# Side chains at the interface of a minibinder and an RNA phosphodiesterase

The target, RNA 2',3'-cyclic phosphodiesterase from Desulfovibrionaceae: MEKIRTFIAHPVPQQWKEILSAASAPLKLGLASRVAWVKPENMHFTLKFLGDVPADRIQEIHTALQKIPFAPFEITAGRSGFFPEQAKPRIIWLGLSRGADELCRNGAAIDLKLAELNFEKNQKPCHAHLTLGRIKKQAKDDWSALAERINQIKLPPAKVTSFTLYQSTLTPIGPIYSAIYKYGE

The starting design, a minibinder of 92 residues: MEDEYDEALKNLAALFDDEELKEKFGGAIDEVDDFFSMVSPEQYEKAAKFFISAAKSAIEDYKKENPEEEVSSEELLGLFMEAFDELIKELN

In silico complex, binder last:
């Protein structure tokens, strides 16, 4: 049986993609570490990972996701941070000051709906964030200074109008995400 | 208790710092990192221990079934992604 790696996410509003993409070049300056900055087309807020899913189950997932009530919601940027920790980061991320509760409610609704299809449910606390970059080779850098520069990026309030069932294709240079089905707009 | 947590984190970091894996399978490593970035601090130690244990078990089973073969980087990636999918089922 053919399997498809899948996850569900809100795409990042186009306005934010443009601003963050333009800001990435100045952020690279002065970094000794090798950072793979997330391409605009790959920017997203993850709602649920499904892993490998048999291709013949995709239609039932689609039918279930269509039943989830979704309303567009506003997001505003919060503060940046690092995972797992600032001292030895692997991921550079941006949080939300508004919209995190809506994002987390959408993740919980997806969890509940897909539990009806026997996908394992996880109702643990949600961490709404946008991955900006992945540290591929760490060197000595002032991560606090980088966070301050990211926090100064002017991101206007923006609207999230959809969520998407994505296929993930894993390549040596990073993942390629392809939309399977889109919900909302 | 804290020593077990630190050991699990160290073992996870060692797996992801392997230059051959990073060069060949960066997308897979990125997906695992994305998943761990969503796990709460309270779950983090359990998740890391589970993932490492599952990966070691898969490698051991593969070696038992293929005793005269070296585990290639492609096979190693497959075993790690198998363990990751078990982690998704355990915590997702």
């Amino acid at each position: 049986m053919e399997k498809i790696r899948t996850f569900i996410a809100h795409p990042v509003p186009q306005q934010w993609k443009e601003i963050l993409s333009a800001a990435s070049a100045p952020l690279k300056l002065g970094l000794a570490s090798r950072v793979a900055w997330v391409k605009p087309e790959n920017m997203h807020f993850t709602l649920k990972f499904l892993g490998d899913v048999p291709a013949d189950r995709i239609q039932e997932i689609h039918t279930a996701l269509q039943k989830i009530p979704f309303a567009p919601f506003e997001i505003t940027a919060g503060r940046s941070g690092f995972f797992p920790e600032q001292a030895k980061p692997r991921i550079i991320w941006l949080g939300l000051s508004r919209g995190a509760d809506e994002l987390c409610r959408n993740g919980a609704a997806i969890d509940l709906k897909l539990a009806e299809l026997n996908f394992e449910k996880n109702q643990k606390p949600c961490h709404a964030h946008l991955t900006l970059g992945r540290i591929k080779k760490q060197a000595k850098d002032d991560w606090s200074a980088l966070a301050e520069r990211i926090n100064q990026i002017k991101l206007p309030p923006a609207k999230v109008t959809s969520f998407t069932l994505y296929q993930s294709t894993l390549t040596p240079i990073g993942p390629i995400y392809s939309a399977i089905y889109k919900y909302g707009e | 208790m804290e020593d077990e947590y630190d050991e699990a984190l160290k073992n996870l970091a060692a797996l992801f710092d392997d230059e051959e894996l990073k060069e060949k399978f960066g997308g897979a490593i990125d997906e695992v990192d994305d998943f761990f970035s969503m796990v709460s601090p309270e779950q983090y130690e359990k998740a890391a221990k589970f993932f490492i244990s599952a990966a070691k078990s898969a490698i051991e089973d593969y070696k038992k079934e293929n005793p005269e073969e070296e585990v290639s980087s492609e096979e190693l990636l497959g075993l790690f992604m198998e363990a990751f999918d078990e982690l998704i089922k355990e915590l997702n």

The site spans several target strands and nearby loops. It mixes nonpolar side chains, including F49, F83 and L170, with the positively charged R5, R90, R134 and K136. The binder lays helix 2 across this surface, with further contacts from its loops and helices 3 and 4.

All structures and outcomes here come from computational prediction, and none comes from a binding measurement. Each variant makes one substitution in the best design so far and is compared with it.

## Helix 2 and its neighbouring loops

Problem: Binder F36, in helix 2, rests against target F83. What happens when F36Y adds a hydroxyl to its ring?

Solution: Predicted affinity decreases sharply, and the starting design is kept. The variant cannot be placed reliably on the target. The hydroxyl may crowd a nonpolar contact or lack a hydrogen-bond partner there.

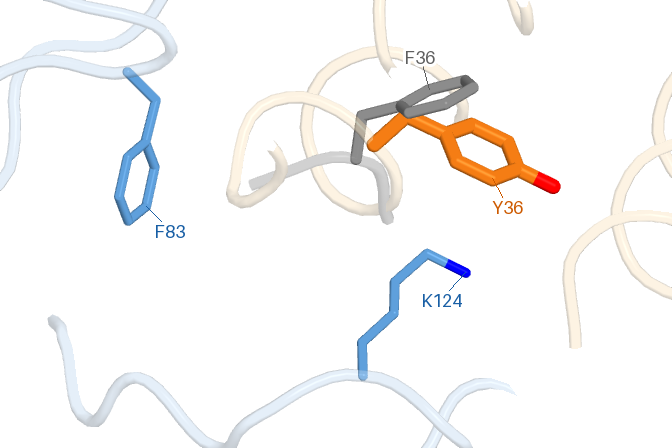
F36Y beside target F83 and K124, with the old side chain gray, the new one orange and target residues blue. Dashes in these pictures mark polar contacts in a single prediction; the discussion ignores those that don't recur across predictions.

Problem: Binder S40 lies in a loop and has no consistent contact with the target. What does S40G do?

Solution: It brings a large predicted gain and is carried forward. G40 only grazes target F83, but binder Y44 now meets target P84 and binder E19 pairs with target R34, while binder D34 leaves target F49. Glycine's backbone freedom may let the neighbouring helices settle more favorably.

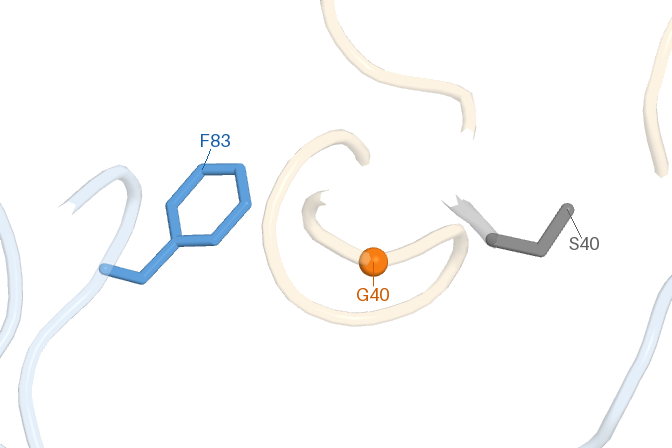
S40G in the binder loop, shown with target F83.

Problem: Binder E23, in helix 2, just brushes target P172. How does E23M fare?

Solution: The variant is inferior by the score and is dropped. M23 makes the same faint contact, and binder E31 gains packing against target F49. These contacts do not explain the loss.

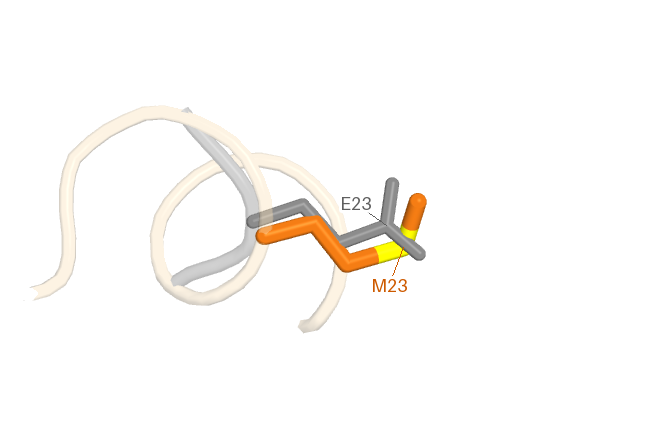
E23M, with no target residue near enough to be drawn.

Problem: Binder S37, in helix 2, lies against target F83 and hydrogen-bonds to target H129. What follows from S37N?

Solution: Predicted binding is reduced, so serine stays. N37 contacts target F83 and I91 but lacks the hydrogen bond, and binder D33 loses its packing on I91. Serine's short hydroxyl probably suits the distance to the histidine better than an amide does.

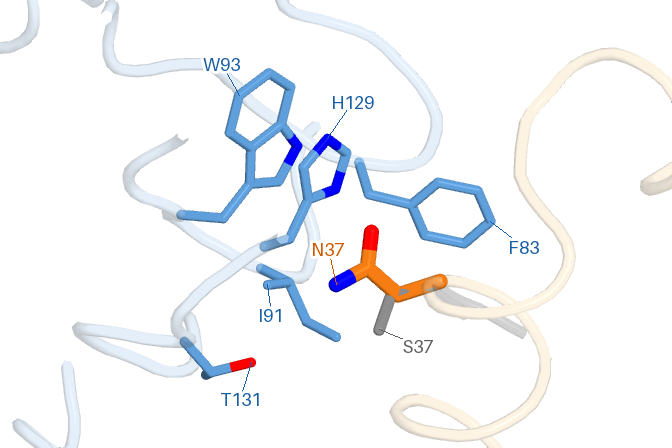
S37N among target F83, I91, W93, H129 and T131.

Problem: Binder F16, in a loop, leans on target R90. What is the effect of F16G?

Solution: The result is a predicted loss, and F16 is retained. G16 has no lasting target contact, and salt bridges from binder D17 to target R90 and from binder E19 to target R34 disappear. The ring may help hold this stretch in position.

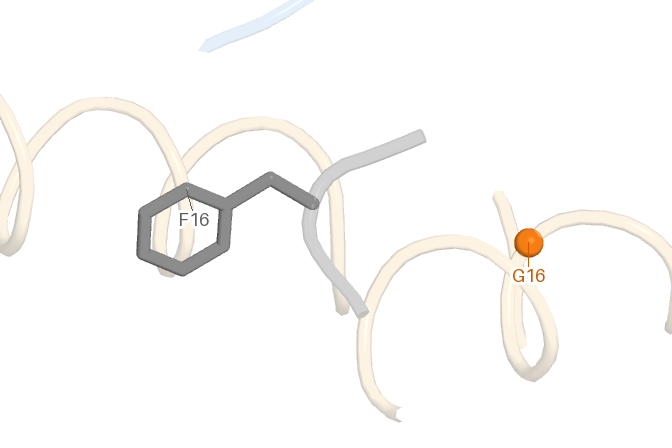
F16G, with the old binder laid onto the new pose and no target residue close enough to draw.

Problem: Binder Q43, in the loop before helix 3, sits against target K124. What does the negative charge of Q43E do?

Solution: Predicted binding is essentially unchanged, and glutamine stays. E43 only skims K124 and forms no salt bridge. Opposite charges near each other need not pair, especially where water can surround both.

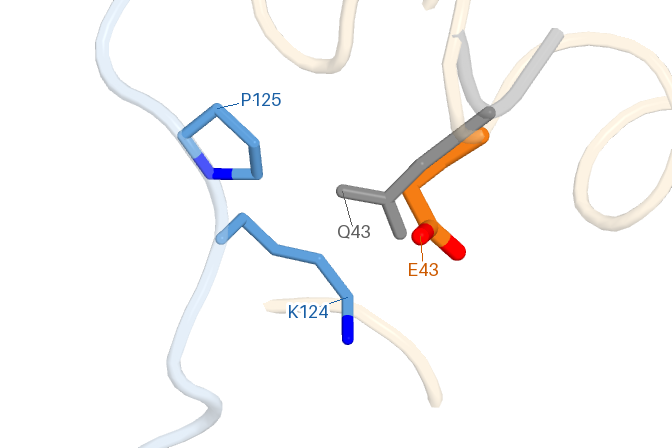
Q43E next to target K124 and P125.

## The target's basic residues and the F83 patch

Problem: Binder E31, in helix 2, forms a salt bridge with target R5, hydrogen-bonds to target S168 and touches target L170. How does E31G compare?

Solution: It is far inferior by the score and is rejected. No dependable bound arrangement emerges. Glycine removes the side chain that makes those contacts and also tends to loosen a helix, so both effects may contribute.

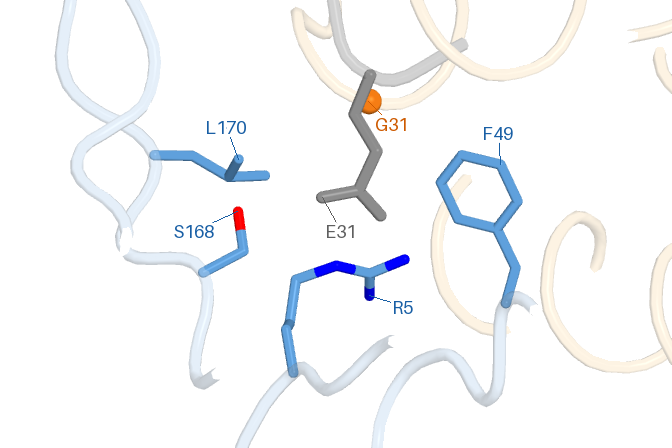
E31G laid onto the earlier pose, with target R5, F49, S168 and L170.

Problem: Binder D85, in helix 4, pairs with target R5 while lying near the like charge of target D52. What comes of D85P?

Solution: A large predicted loss follows, and aspartate stays. The binder's position becomes uncertain. Proline cannot form the salt bridge and lacks the backbone NH that a helix uses, either of which could account for this.

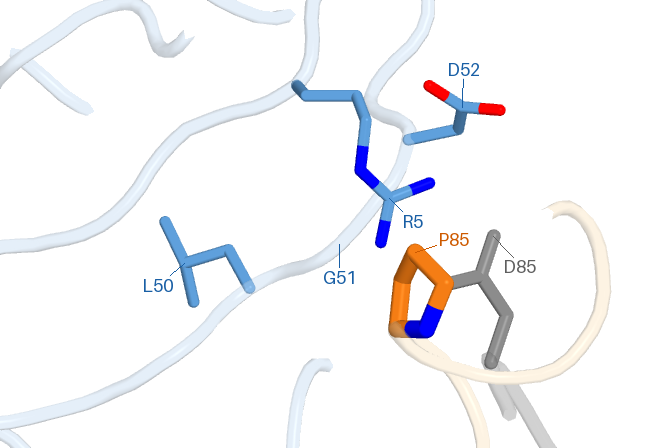
D85P laid onto the earlier pose, with target R5, G51 and D52.

Problem: With G40 now in the binder, F36 still contacts target F83. How does F36Y behave in this setting?

Solution: Predicted binding is again greatly reduced, and the substitution is discarded. The complex has no well-defined geometry. The same result in both backgrounds suggests a local difficulty with the hydroxyl.

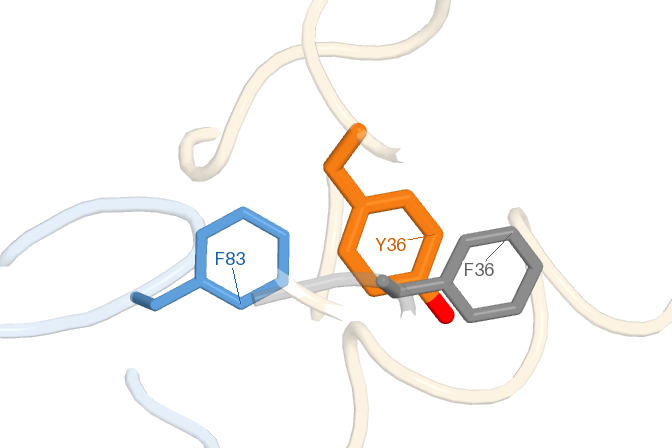
F36Y laid onto the earlier pose, beside target F83.

Problem: Binder D30, in helix 2, forms salt bridges with target R134 and K136, has a backbone hydrogen bond with R134, and lies against R134 and target P175. What does D30V change?

Solution: Predicted affinity decreases, so D30 remains. Valine preserves the packing but none of those polar links, and binder E31 loses its hydrogen bond to target S168. Packing alone apparently cannot replace a negative charge at this basic patch.

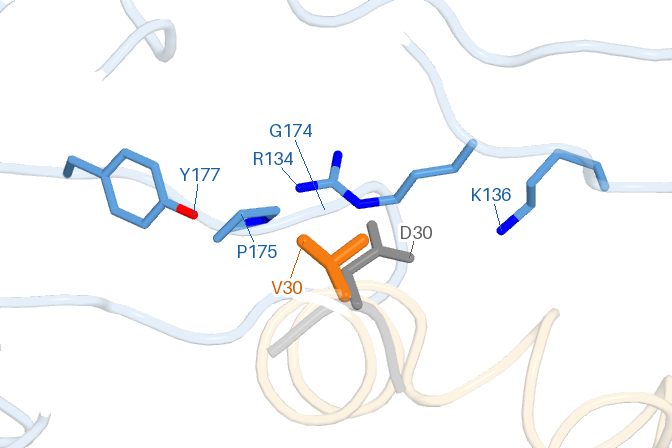
D30V with target R134, K136, P175 and Y177.

Problem: Binder Q43 rests on target K124. What happens with the aromatic ring of Q43Y?

Solution: Predicted affinity decreases steeply, and the variant is set aside. Its placement is too uncertain to read contacts from. Since the similarly sized glutamate is tolerated in place of glutamine, the ring's bulk or rigidity is a plausible cause.

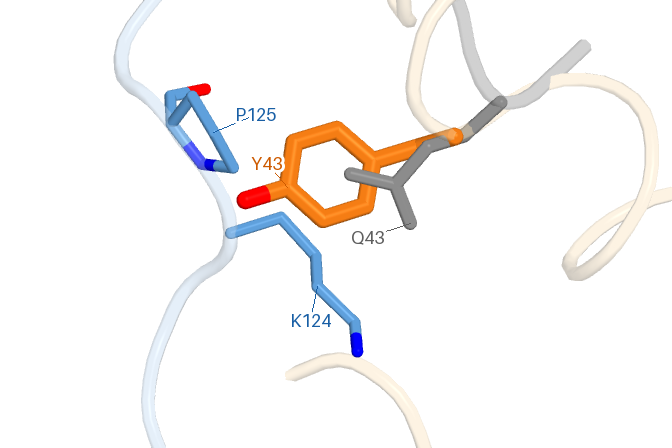
Q43Y laid onto the earlier pose, with target K124 and P125.

Problem: Binder D85 is salt-bridged to target R5 and close to target D52. What does reversing its charge with D85K do?

Solution: The predicted loss is large, and D85 is kept. No trustworthy pose results. Lysine could complement D52 but would repel R5. It is also comfortable in helices, so this result and D85P together point to the importance of the R5 salt bridge.

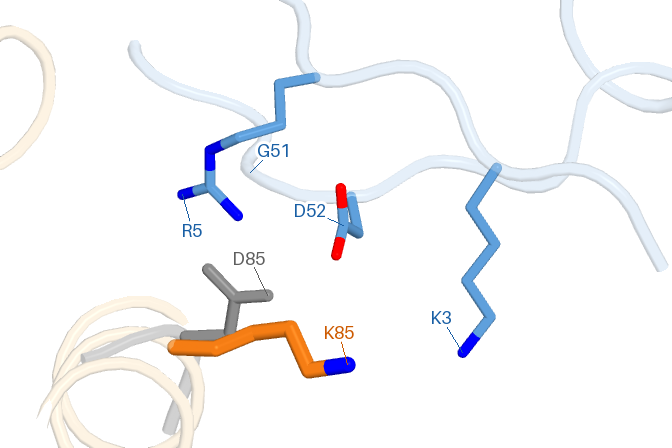
D85K laid onto the earlier pose, with target K3, R5, G51 and D52.

## The target loops around K124 and P172

Problem: Binder L91, at the end of helix 4, lightly touches target K124. How does L91F fare?

Solution: Predicted binding is improved, and this becomes the best design so far. F91 only brushes target N122 and K124, but binder M81 and F84 now press against target R5, and binder E31 against target F49. The benefit may be indirect, through the seating of helix 4.

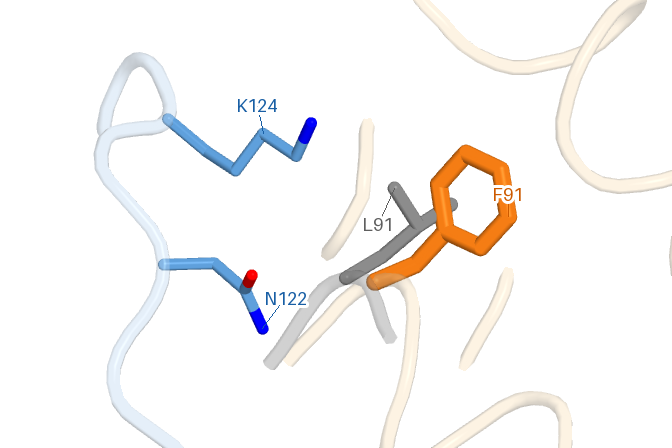
L91F near target N122 and K124.

Problem: Binder G26, in helix 2, shares a backbone-to-backbone hydrogen bond with target P172. What is the effect of G26E?

Solution: Predicted affinity increases, and the substitution is carried forward. E26 gives up that bond and only grazes target K136, while binder E20 now meets P172. At target R90, binder Y5 and D6 replace F16 and D17. Glutamate may steady the helix and suit the positive surroundings, though the scattered changes leave the cause uncertain.

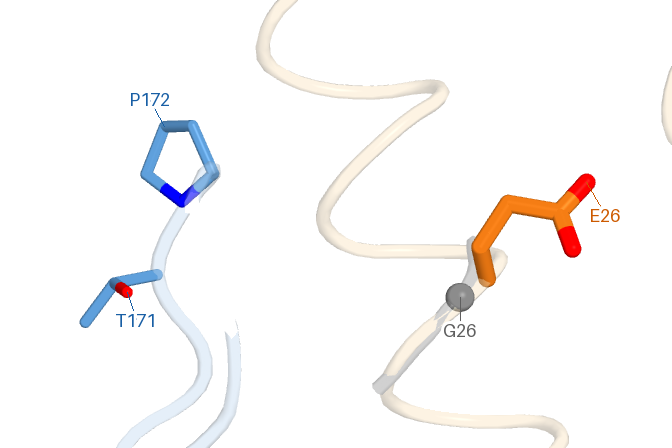
G26E with target T171 and P172.

## Helix 2 against the target's strands

Problem: Binder D34 forms a salt bridge with target R134. How does the neutral amide of D34Q compare?

Solution: The two are about level by the score, and D34 stays. Q34 hydrogen-bonds to target T46, T131 and R134 and contacts target F49, while binder A28 leaves target L170. The new interactions seem to offset the lost ones.

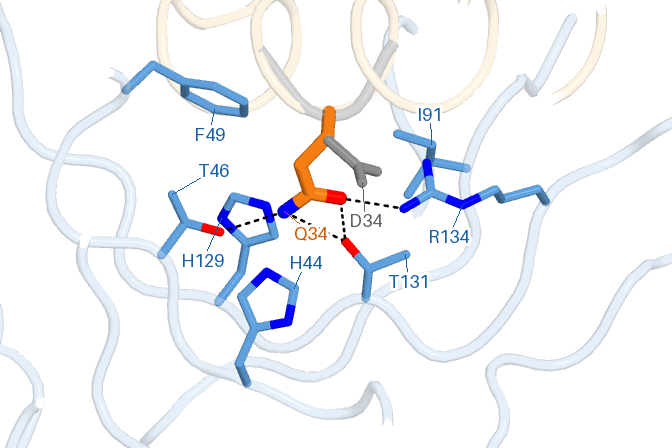
D34Q among target T46, F49, T131 and R134.

Problem: Binder A28 sits against target L170. What follows from enlarging it with A28Y?

Solution: Predicted binding is reduced, so alanine is retained. Y28 reaches target R5 as well as L170, but binder K24 loses target T171 and P172, and binder M81 loses L170. The ring probably wedges its neighbours away from the target.

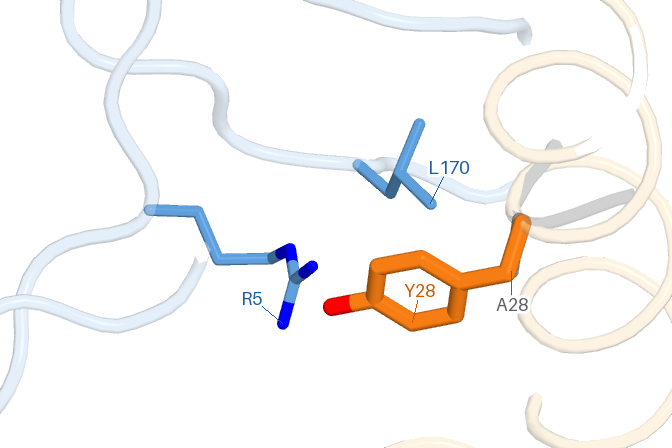
A28Y beside target R5 and L170.

Problem: Binder F36 lays its ring against target F83. What does the aliphatic side chain of F36L do?

Solution: Predicted affinity holds about steady, and F36 is kept. L36 makes the same contact. Alongside F36Y, this suggests that the position needs a nonpolar side chain but not necessarily an aromatic one.

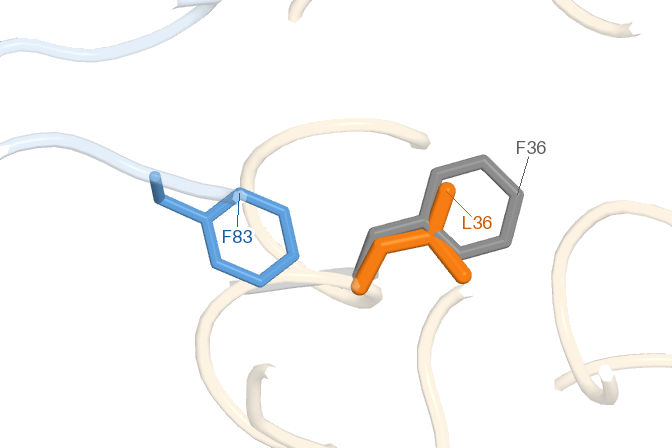
F36L beside target F83.

Problem: Binder S37 touches target F83 and hydrogen-bonds to target H129. What happens with S37Y?

Solution: A predicted loss leaves serine in place. Y37 spreads over target F83, W93, H127 and H129 but lacks the hydrogen bond. Binder E42 also loses its bond to H127, and binder I88 leaves target F49. As with S37N, extra packing apparently does not replace a small, well-placed hydroxyl.

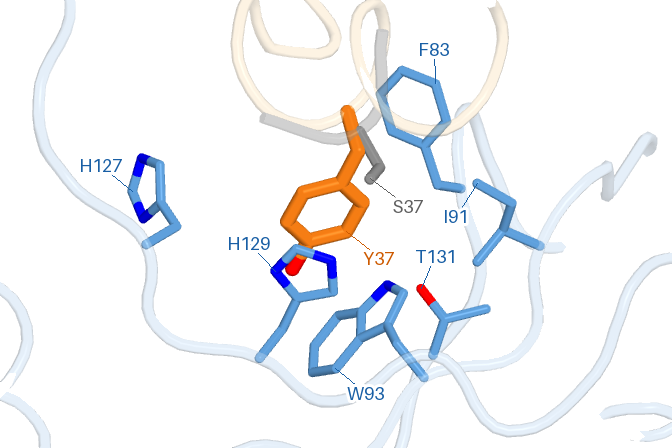
S37Y among target F83, W93, H127 and H129.

## The whole interface

The best design overall carries S40G, L91F and G26E, and is far superior to the start by the score, with a confidently predicted interface.

Its sequence: MEDEYDEALKNLAALFDDEELKEKFEGAIDEVDDFFSMVGPEQYEKAAKFFISAAKSAIEDYKKENPEEEVSSEELLGLFMEAFDELIKEFN

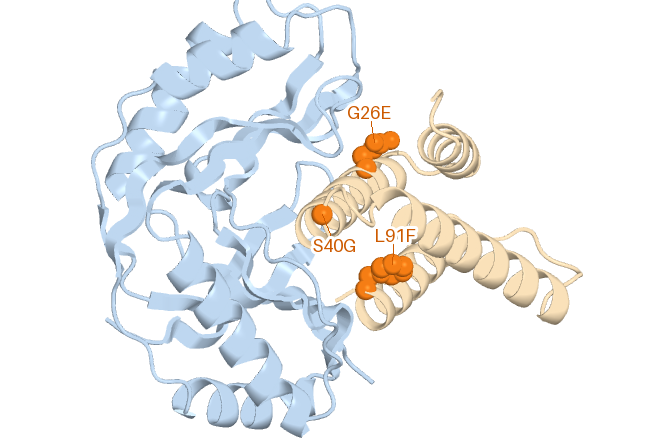
The final complex, with the target pale blue, the binder pale orange and the side chains that differ from the start as orange spheres.

The predictions favor a binder that meets the target's basic residues with acidic side chains: D30 near target R134 and K136, and D85 at target R5. They also favor glutamate at binder position 31, which hydrogen-bonds to target S168. At position 34, a hydrogen-bonding glutamine serves about as well as aspartate.

Against target F83, they favor phenylalanine or leucine at binder position 36 and a small serine at 37 that reaches target H129. Binder F35, M38 and I88 cover target F49 in the final model, though no variant tests them. Glycine at binder position 40, glutamate at 26 and phenylalanine at 91 are preferred despite little direct contact, probably for their effect on how the binder sits.

The predictions argue against tyrosine at binder positions 28, 36, 37 and 43, against removing the acids at 23, 30, 31 and 85, and against glycine at 16. They also caution against adding bulk where it costs a hydrogen bond or a neighbour's packing.